# An antibody Fv against a RusA family endonuclease

The target was a RusA family crossover junction endodeoxyribonuclease from Phenylobacterium sp., a relative of enzymes that cut four-way DNA junctions. The site covered a set of strands, their neighbouring loops and part of a helix.

Target sequence: MIILPYPPSVNRNLRTVGGRPILSAPYRAWRTEAEAAIKAQGAQPIAGRYDLTIWATAPDKRRRDLDNLIKPISDALVRAGVVVDDSLMRALSIRWTEKIQPGGRVVLKVEESA

Starting Fv: VH: EVQLVESGGGLVQPGGSLRLSCAASGFSSIYSFIHWVRQAPGKGLEWVGWILPAYDDTDYADSVKGRFTISADTSKNTAYLQMNSLRAEDTAVYYCARLNNYLDYWGQGTLVTVSS VL: DIQMTQSPSSLSASVGDRVTITCRASQDVMTLLAWYQQKPGKAPKLLIYSASRLQSGVPSRFSGSGSGTDFTLTISSLQPEDFATYYCQQDNSFVFTFGQGTKVEIK

Co-folded model of the target and the binder:
Amino acid sequence: MIILPYPPSVNRNLRTVGGRPILSAPYRAWRTEAEAAIKAQGAQPIAGRYDLTIWATAPDKRRRDLDNLIKPISDALVRAGVVVDDSLMRALSIRWTEKIQPGGRVVLKVEESA
Amino acid sequence: EVQLVESGGGLVQPGGSLRLSCAASGFSSIYSFIHWVRQAPGKGLEWVGWILPAYDDTDYADSVKGRFTISADTSKNTAYLQMNSLRAEDTAVYYCARLNNYLDYWGQGTLVTVSS
Amino acid sequence: DIQMTQSPSSLSASVGDRVTITCRASQDVMTLLAWYQQKPGKAPKLLIYSASRLQSGVPSRFSGSGSGTDFTLTISSLQPEDFATYYCQQDNSFVFTFGQGTKVEIK
Repeated sequence: MIILPYPPSVNRNLRTVGGRPILSAPYRAWRTEAEAAIKAQGAQPIAGRYDLTIWATAPDKRRRDLDNLIKPISDALVRAGVVVDDSLMRALSIRWTEKIQPGGRVVLKVEESA
Repeated sequence: EVQLVESGGGLVQPGGSLRLSCAASGFSSIYSFIHWVRQAPGKGLEWVGWILPAYDDTDYADSVKGRFTISADTSKNTAYLQMNSLRAEDTAVYYCARLNNYLDYWGQGTLVTVSS
Repeated sequence: DIQMTQSPSSLSASVGDRVTITCRASQDVMTLLAWYQQKPGKAPKLLIYSASRLQSGVPSRFSGSGSGTDFTLTISSLQPEDFATYYCQQDNSFVFTFGQGTKVEIK
């Protein structure tokens, strides 16, 4: 089980500079923090197909799209070496928790597929 | 080796207070949910609450909300259960357990008896 | 909260019997279900996680099945050390709930 800070908005993850897209500074900072948190928590690598479950605790009551969390979380798992490639994801479940908390958070289960 | 050891149980009168400790070893508790689960004599398991020390985040069962407080001291790798306004129905063995996807390691429990 | 209902509450069985215990969730919990064994005076011990996966060190006579709302723990050939109380537990949304327990007694 892996605990990460809540990702920044997907719509603000890219900026256009000189006609080319780049990652925003908040998104790069989150990505670095997420990789460090995964390594600190001692997550065991999975070589094959995997199932991903995500519980999200929203930072506030504003409207938010759950599916916007999937890409940053999946990228962090690949970059930290927990999974080889996100094409190996067999199943995905994502849901809100009943709690709202300043700053928010996400909790992940990453399990080898049966 | 992963271990959890509860302490601080004993006899207390109704309306009294008691603090339990859960000393963890063989893992760092800062990014682990630590749960408290209780079992009244001859009864089933009842979840009490959890703490996630990294964010000082807690949650409680309705039966204890407002009376019990879970805290942690990450420098001592220890979680605490502060129990206030104790009632006879709080009499139980209190376990702490680590969440690693599931409650994979449990302490041996400490008995709390609330009796006049 | 998600309620977990076990059946039966108790049973009597002989060594070598096949034992089946069921657990029903009031809501869909997918495969986020565990089974625990508890002997008198001892802490619970994890047997099965993710509905069907065997915890390390648990004998292969234990198996779990099910998804959604209906789950089963099976002991294929009951041994003397298997006389205990068994609990199911769900952890969907981190509001943890246990079934009321199933006591397996010697006949």

Residues marked HC or LC belong to the antibody's heavy or light chain, numbered sequentially along each; unmarked residues are the target's. All structures and binding changes came from a model's predictions, and none was measured. Each trial was built on, and compared with, the current lead.

## CDR-H2 and CDR-L3

In trial 1, HC Pro53Ile with LC Asn92Tyr was predicted to boost binding, and the pair became the current lead. LC Asn92 had hydrogen-bonded to target Arg95. The tyrosine instead rested against that arginine, as aromatic rings often do, and its backbone hydrogen-bonded to Trp55. HC position 53 had no lasting contact in either form, so the tyrosine seemed the likelier contributor.

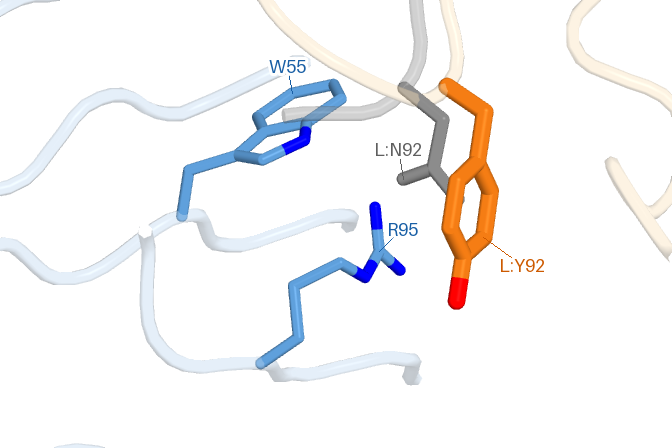
LC Asn92Tyr beside target Trp55 and Arg95, with the old side chain gray, the new one orange and target residues blue. Only one of the repeated predictions is pictured each time, with dashes for its possible hydrogen bonds; the text counts only contacts that most of the models share.

Trial 2 combined HC Leu52Gln and HC Asp57Tyr, which were predicted to destabilize the complex severely. The model could not place the variant reliably. HC Leu52 had lain against Ile3 and Arg105, while HC Asp57 formed salt bridges with Lys99 and Arg105. Making the first polar and the second neutral may each have hurt.

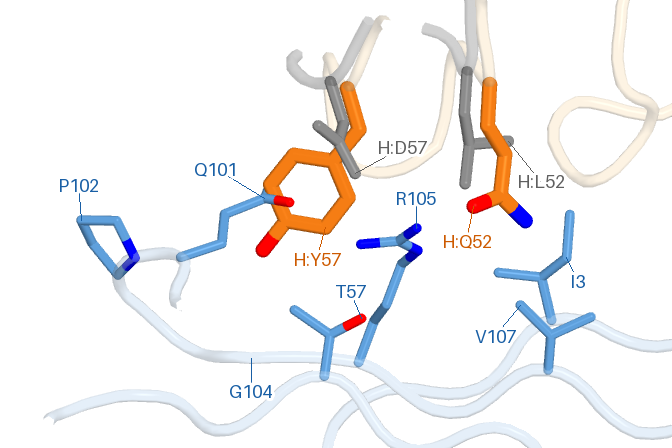
HC Asp57Tyr and HC Leu52Gln, overlaid on the earlier pose, near target Ile3, Gln101, Arg105 and Val107.

HC Asp56Gly and LC Asp91Asn, in trial 3, were predicted to diminish binding sharply, leaving no dependable pose. HC Asp56 had only grazed Gln101, but LC Asp91 had formed a salt bridge with Lys109. Asparagine keeps aspartate's shape without its charge, which suggested that the charge mattered.

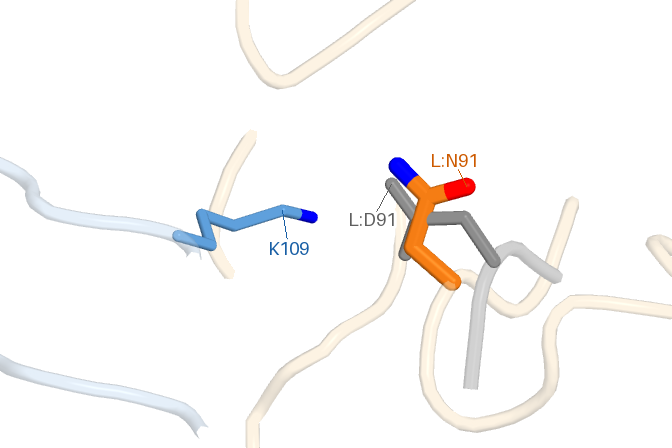
LC Asp91Asn beside target Lys109.

Trial 4 paired HC Leu52Gly with LC Asp91Thr and was predicted to destabilize the complex greatly. Its placement was uncertain. Glycine removed the side chain covering Ile3, and threonine offered Lys109 no countercharge; either could have been responsible.

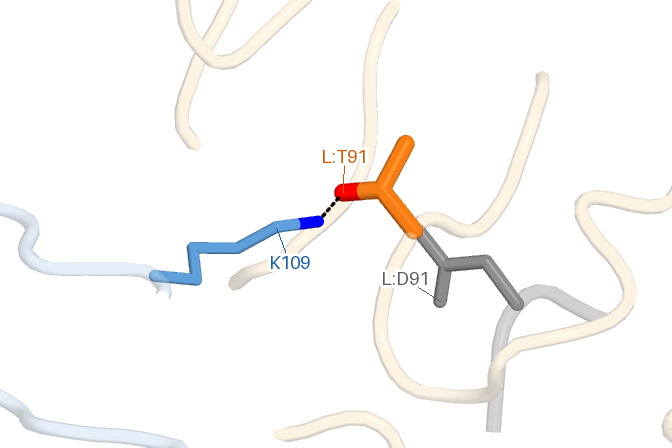
LC Asp91Thr beside target Lys109.

For trial 5, HC Trp50Tyr with HC Asp57Tyr, binding was predicted to diminish steeply, again without a trustworthy pose. HC Trp50 had merely brushed Lys99 and Arg105. The substitution shared with trial 2 pointed to a need for the acid at HC position 57, though it was never changed alone.

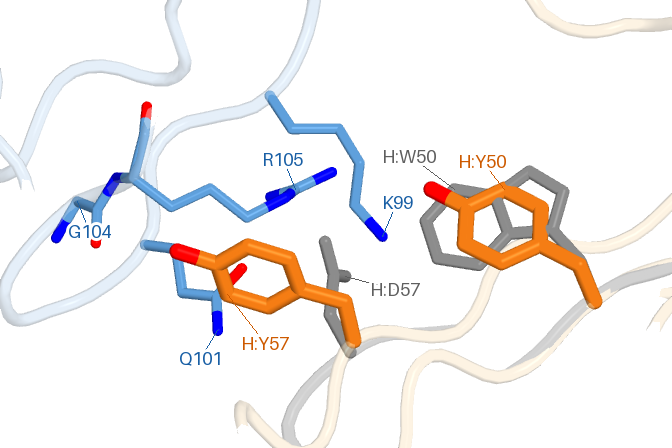
HC Asp57Tyr and HC Trp50Tyr, overlaid on the earlier pose, near target Lys99, Gln101 and Arg105.

Trial 6 introduced HC Asn100Asp and LC Asp91Ala, which were predicted to destabilize the complex drastically. No convincing pose emerged. HC Asn100 had hydrogen-bonded to the Met1 backbone, but the common thread with trials 3 and 4 was the loss of the acid facing Lys109. The trial 1 design remained the current lead.

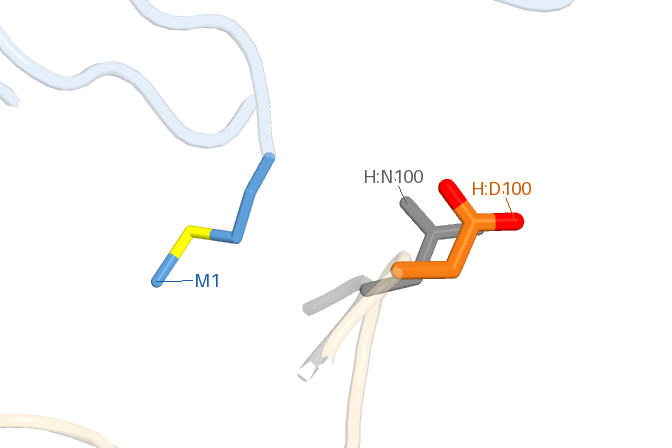
HC Asn100Asp beside target Met1.

## The heavy-chain loops and CDR-L1

In trial 7, HC Thr58Ser and HC Asn100Gly were predicted to leave binding essentially unchanged and were not kept. HC position 58 still hydrogen-bonded to Lys99 through its backbone, which needs no particular side chain. The glycine gave up the hydrogen bond to Met1, so that bond appeared dispensable.

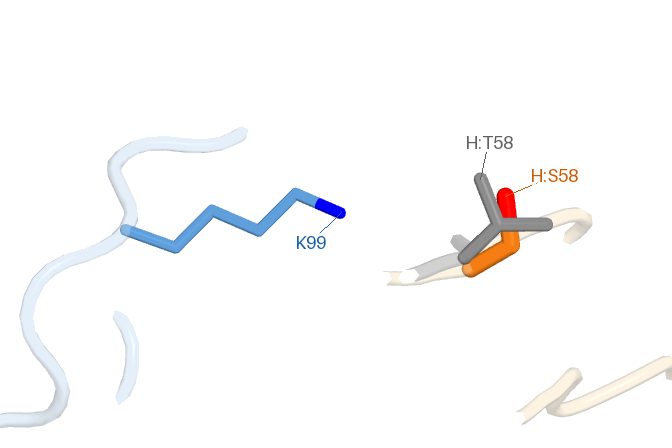
HC Thr58Ser beside target Lys99.

HC Ser29Phe and HC Ala54Ile, in trial 8, were predicted to stabilize the complex and were carried forward. HC position 29 made no persistent contact before or after, and the isoleucine only just reached Ile3. HC Tyr31 gained contact with Ala40, while HC Tyr55 lost a backbone hydrogen bond to Gln101. These small shifts did not clearly explain the gain.

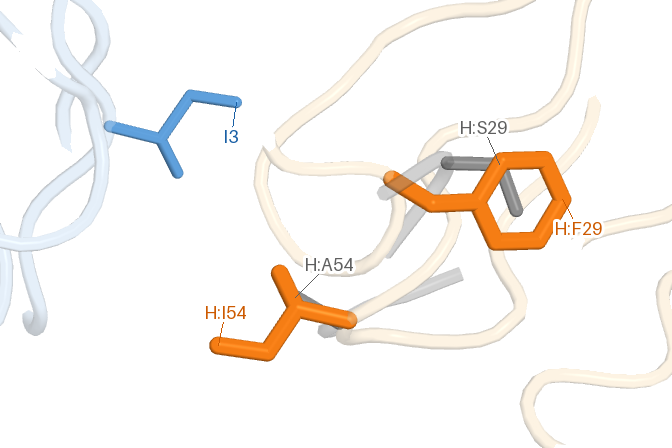
HC Ala54Ile and HC Ser29Phe, shown with target Ile3.

Trial 9 brought together HC Ser28Asn, HC Asn100Asp and LC Met30Glu. They were predicted to boost binding and joined the current lead. Where HC Ser28 had skimmed Ala40, the longer asparagine hydrogen-bonded to its backbone. LC Met30 had leaned on target Ser93; the glutamate hydrogen-bonded to it and formed a salt bridge with target Arg95, a better chemical match for that polar spot. HC Asp100 kept the bond to Met1, and its acceptance here further implicated LC Asp91Ala in trial 6.

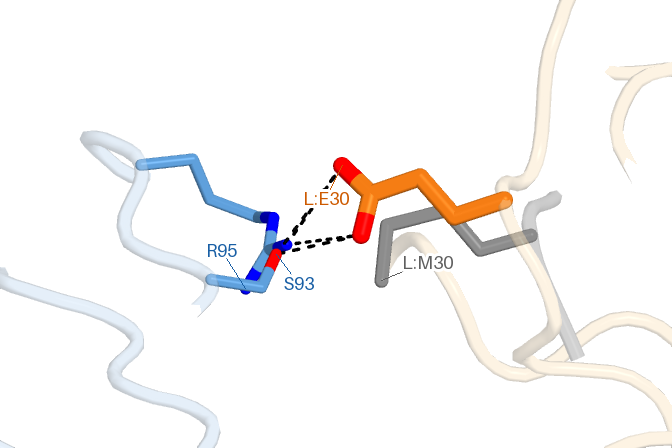
LC Met30Glu beside target Ser93 and Arg95.

## Around target Lys109 and Glu111

With HC Leu52Met and LC Arg53Val in trial 10, predicted binding hardly moved, and the current lead stood. The methionine kept contact with Ile3 but not Arg105, and HC Asp57 lost its salt bridge to Lys99. The valine gave up LC Arg53's salt bridge with Asp51 and hydrogen bond to the Glu112 backbone, but also removed a positive charge near Arg90. Losses and relief may have balanced.

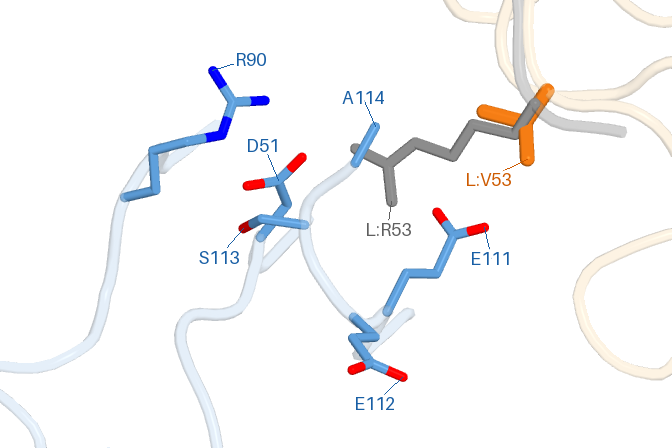
LC Arg53Val near target Asp51, Arg90, Glu111 and Glu112.

Trial 11, HC Asn101Asp with LC Phe94Ile, was predicted to diminish binding and was set aside. The aspartate retained the hydrogen bond to Met1 and contact with Lys109, but lost a backbone hydrogen bond to that lysine and gained no salt bridge. LC Phe94 had nestled against Met1 and Trp55, whereas the isoleucine met Thr97 and Lys99 instead. Losing the ring from this hydrophobic patch was a plausible cause.

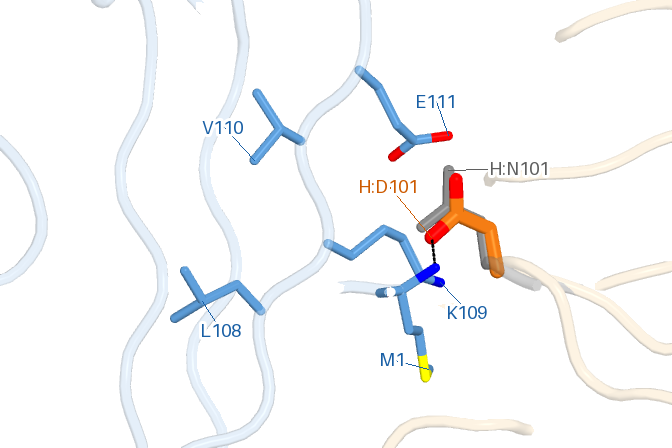
HC Asn101Asp near target Met1, Lys109 and Glu111.

In trial 12, HC Asn101Ser and LC Leu32Glu were predicted to leave the complex about as stable, and neither was retained. The serine still touched Lys109 but lost the hydrogen bonds to it and Met1. LC Leu32 had made only light contacts; the glutamate lay against Trp55 and took over the Lys109 salt bridge from LC Asp91. One acid apparently substituted for the other.

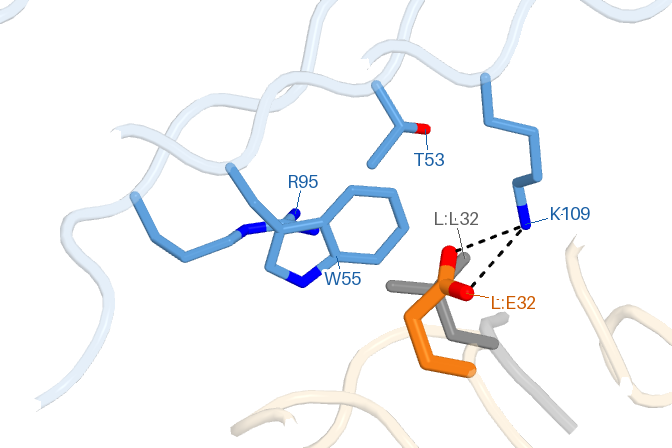
LC Leu32Glu near target Thr53, Trp55, Arg95 and Lys109.

## Around target Trp55, Glu98 and Lys99

Trial 13 made LC Val95Arg and LC Phe96Leu, which were predicted to stabilize the complex and entered the current lead. Neither original residue had a sustained contact, nor did the leucine. The arginine brought a positive charge just within reach of Glu98, while LC Ser93 gained a hydrogen bond to Glu98 and LC Phe94 met Val107. The benefit may have come from a resettled CDR-L3.

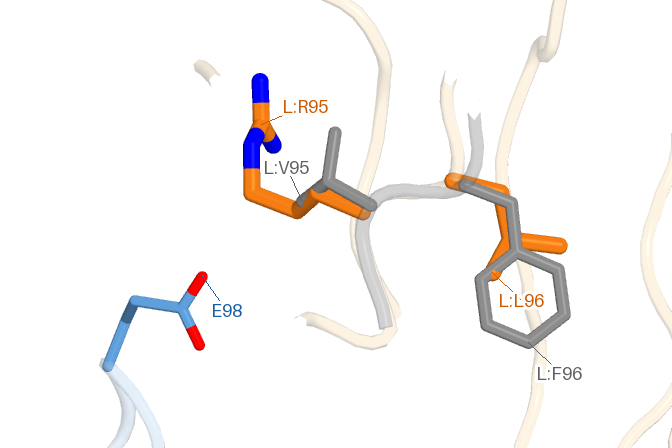
LC Val95Arg and LC Phe96Leu, shown with target Glu98.

HC Leu99Phe with HC Asn101Gly, in trial 14, was predicted to boost binding and gave the next current lead. HC Leu99 had touched Met1, and the larger phenylalanine reached Trp55 as well. The glycine shed the asparagine's contacts with Met1 but hydrogen-bonded to Lys109 through its backbone, and may have made room for the ring. The Lys99 salt bridge passed from HC Asp57 to HC Asp59.

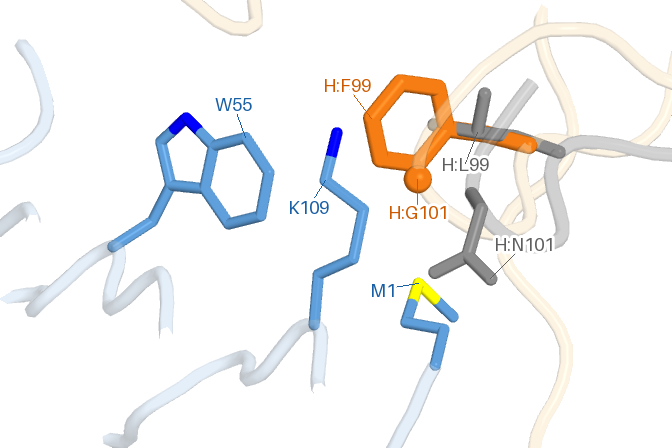
HC Asn101Gly and HC Leu99Phe near target Met1, Trp55 and Lys109.

In trial 15, HC Asp59Tyr and LC Ser93Gly were predicted to destabilize the complex markedly and were dropped. The tyrosine lay along Glu98 and Lys99 but could not replace the salt bridge, and the glycine lost the hydrogen bond to Glu98. HC Phe99 also lost Trp55. Added bulk seemed a poor trade for polar pairing on this charged loop.

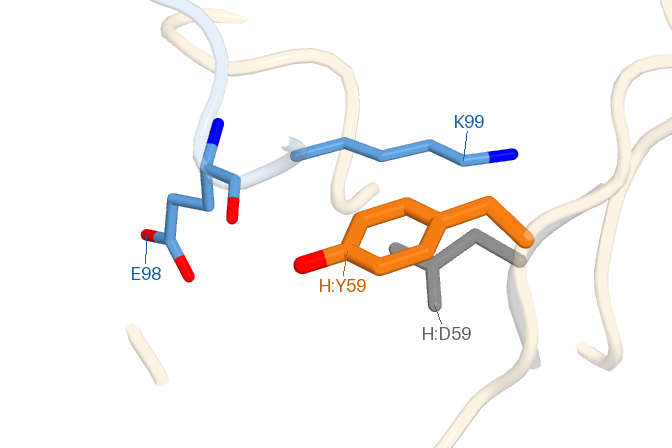
HC Asp59Tyr beside target Glu98 and Lys99.

Trial 16, HC Tyr31Leu with LC Leu32Phe, was predicted to diminish binding greatly, and the model found no reliable arrangement. HC Tyr31 had rested on Gln41, and LC Leu32 against Thr53 and Trp55. The leucine may have covered the helix less well, or the rigid phenylalanine may have crowded Trp55.

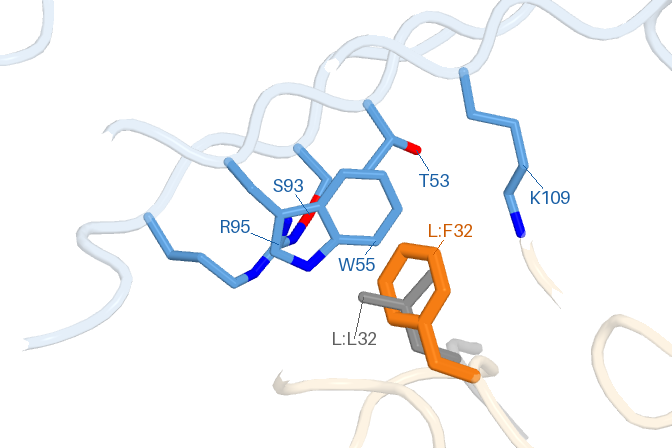
LC Leu32Phe near target Thr53, Trp55, Ser93, Arg95 and Lys109.

## The whole interface

The best design was that of trial 14, which also carried the substitutions of trials 1, 8, 9 and 13. It was predicted to bind far better than the starting Fv, with a confidently modelled interface.

Final Fv: VH: EVQLVESGGGLVQPGGSLRLSCAASGFNFIYSFIHWVRQAPGKGLEWVGWILIIYDDTDYADSVKGRFTISADTSKNTAYLQMNSLRAEDTAVYYCARFDGYLDYWGQGTLVTVSS VL: DIQMTQSPSSLSASVGDRVTITCRASQDVETLLAWYQQKPGKAPKLLIYSASRLQSGVPSRFSGSGSGTDFTLTISSLQPEDFATYYCQQDYSFRLTFGQGTKVEIK

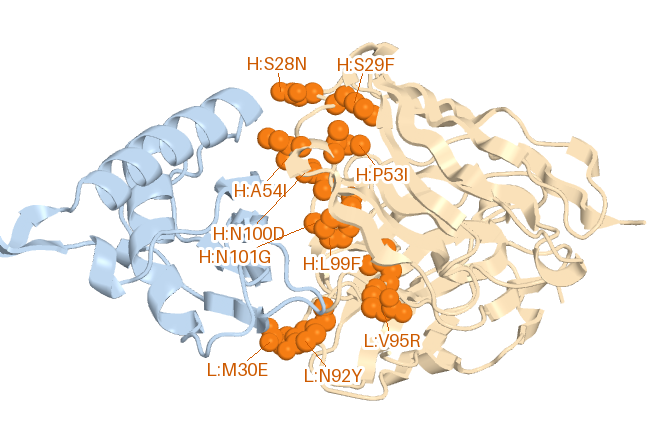
The final complex, with the target pale blue, the binder pale orange and side chains that differ from the start as orange spheres.

Because substitutions always came in groups, preferences at single positions remained inferences. The predictions favored aromatic rings at HC 99 and LC 94 over Met1 and Trp55, leucine or methionine at HC 52 over Ile3, and tyrosine at LC 92 against target Arg95. Around these, they favored acids facing the target's basic residues: HC Asp57 for Arg105, HC Asp59 for Lys99 and LC Glu30 for target Arg95. LC Ser93 and LC Arg95 suited Glu98, HC Asn28 and HC Tyr31 met the helix, and glycine fitted at HC 101.

The predictions also favored keeping LC Asp91, although its final contact was a backbone hydrogen bond to Trp55 rather than the Lys109 salt bridge. They argued against neutral residues at LC 91, tyrosine in place of the acids at HC 57 or HC 59, and, less certainly, glutamine or glycine at HC 52, isoleucine at LC 94, and leucine at HC 31 together with phenylalanine at LC 32.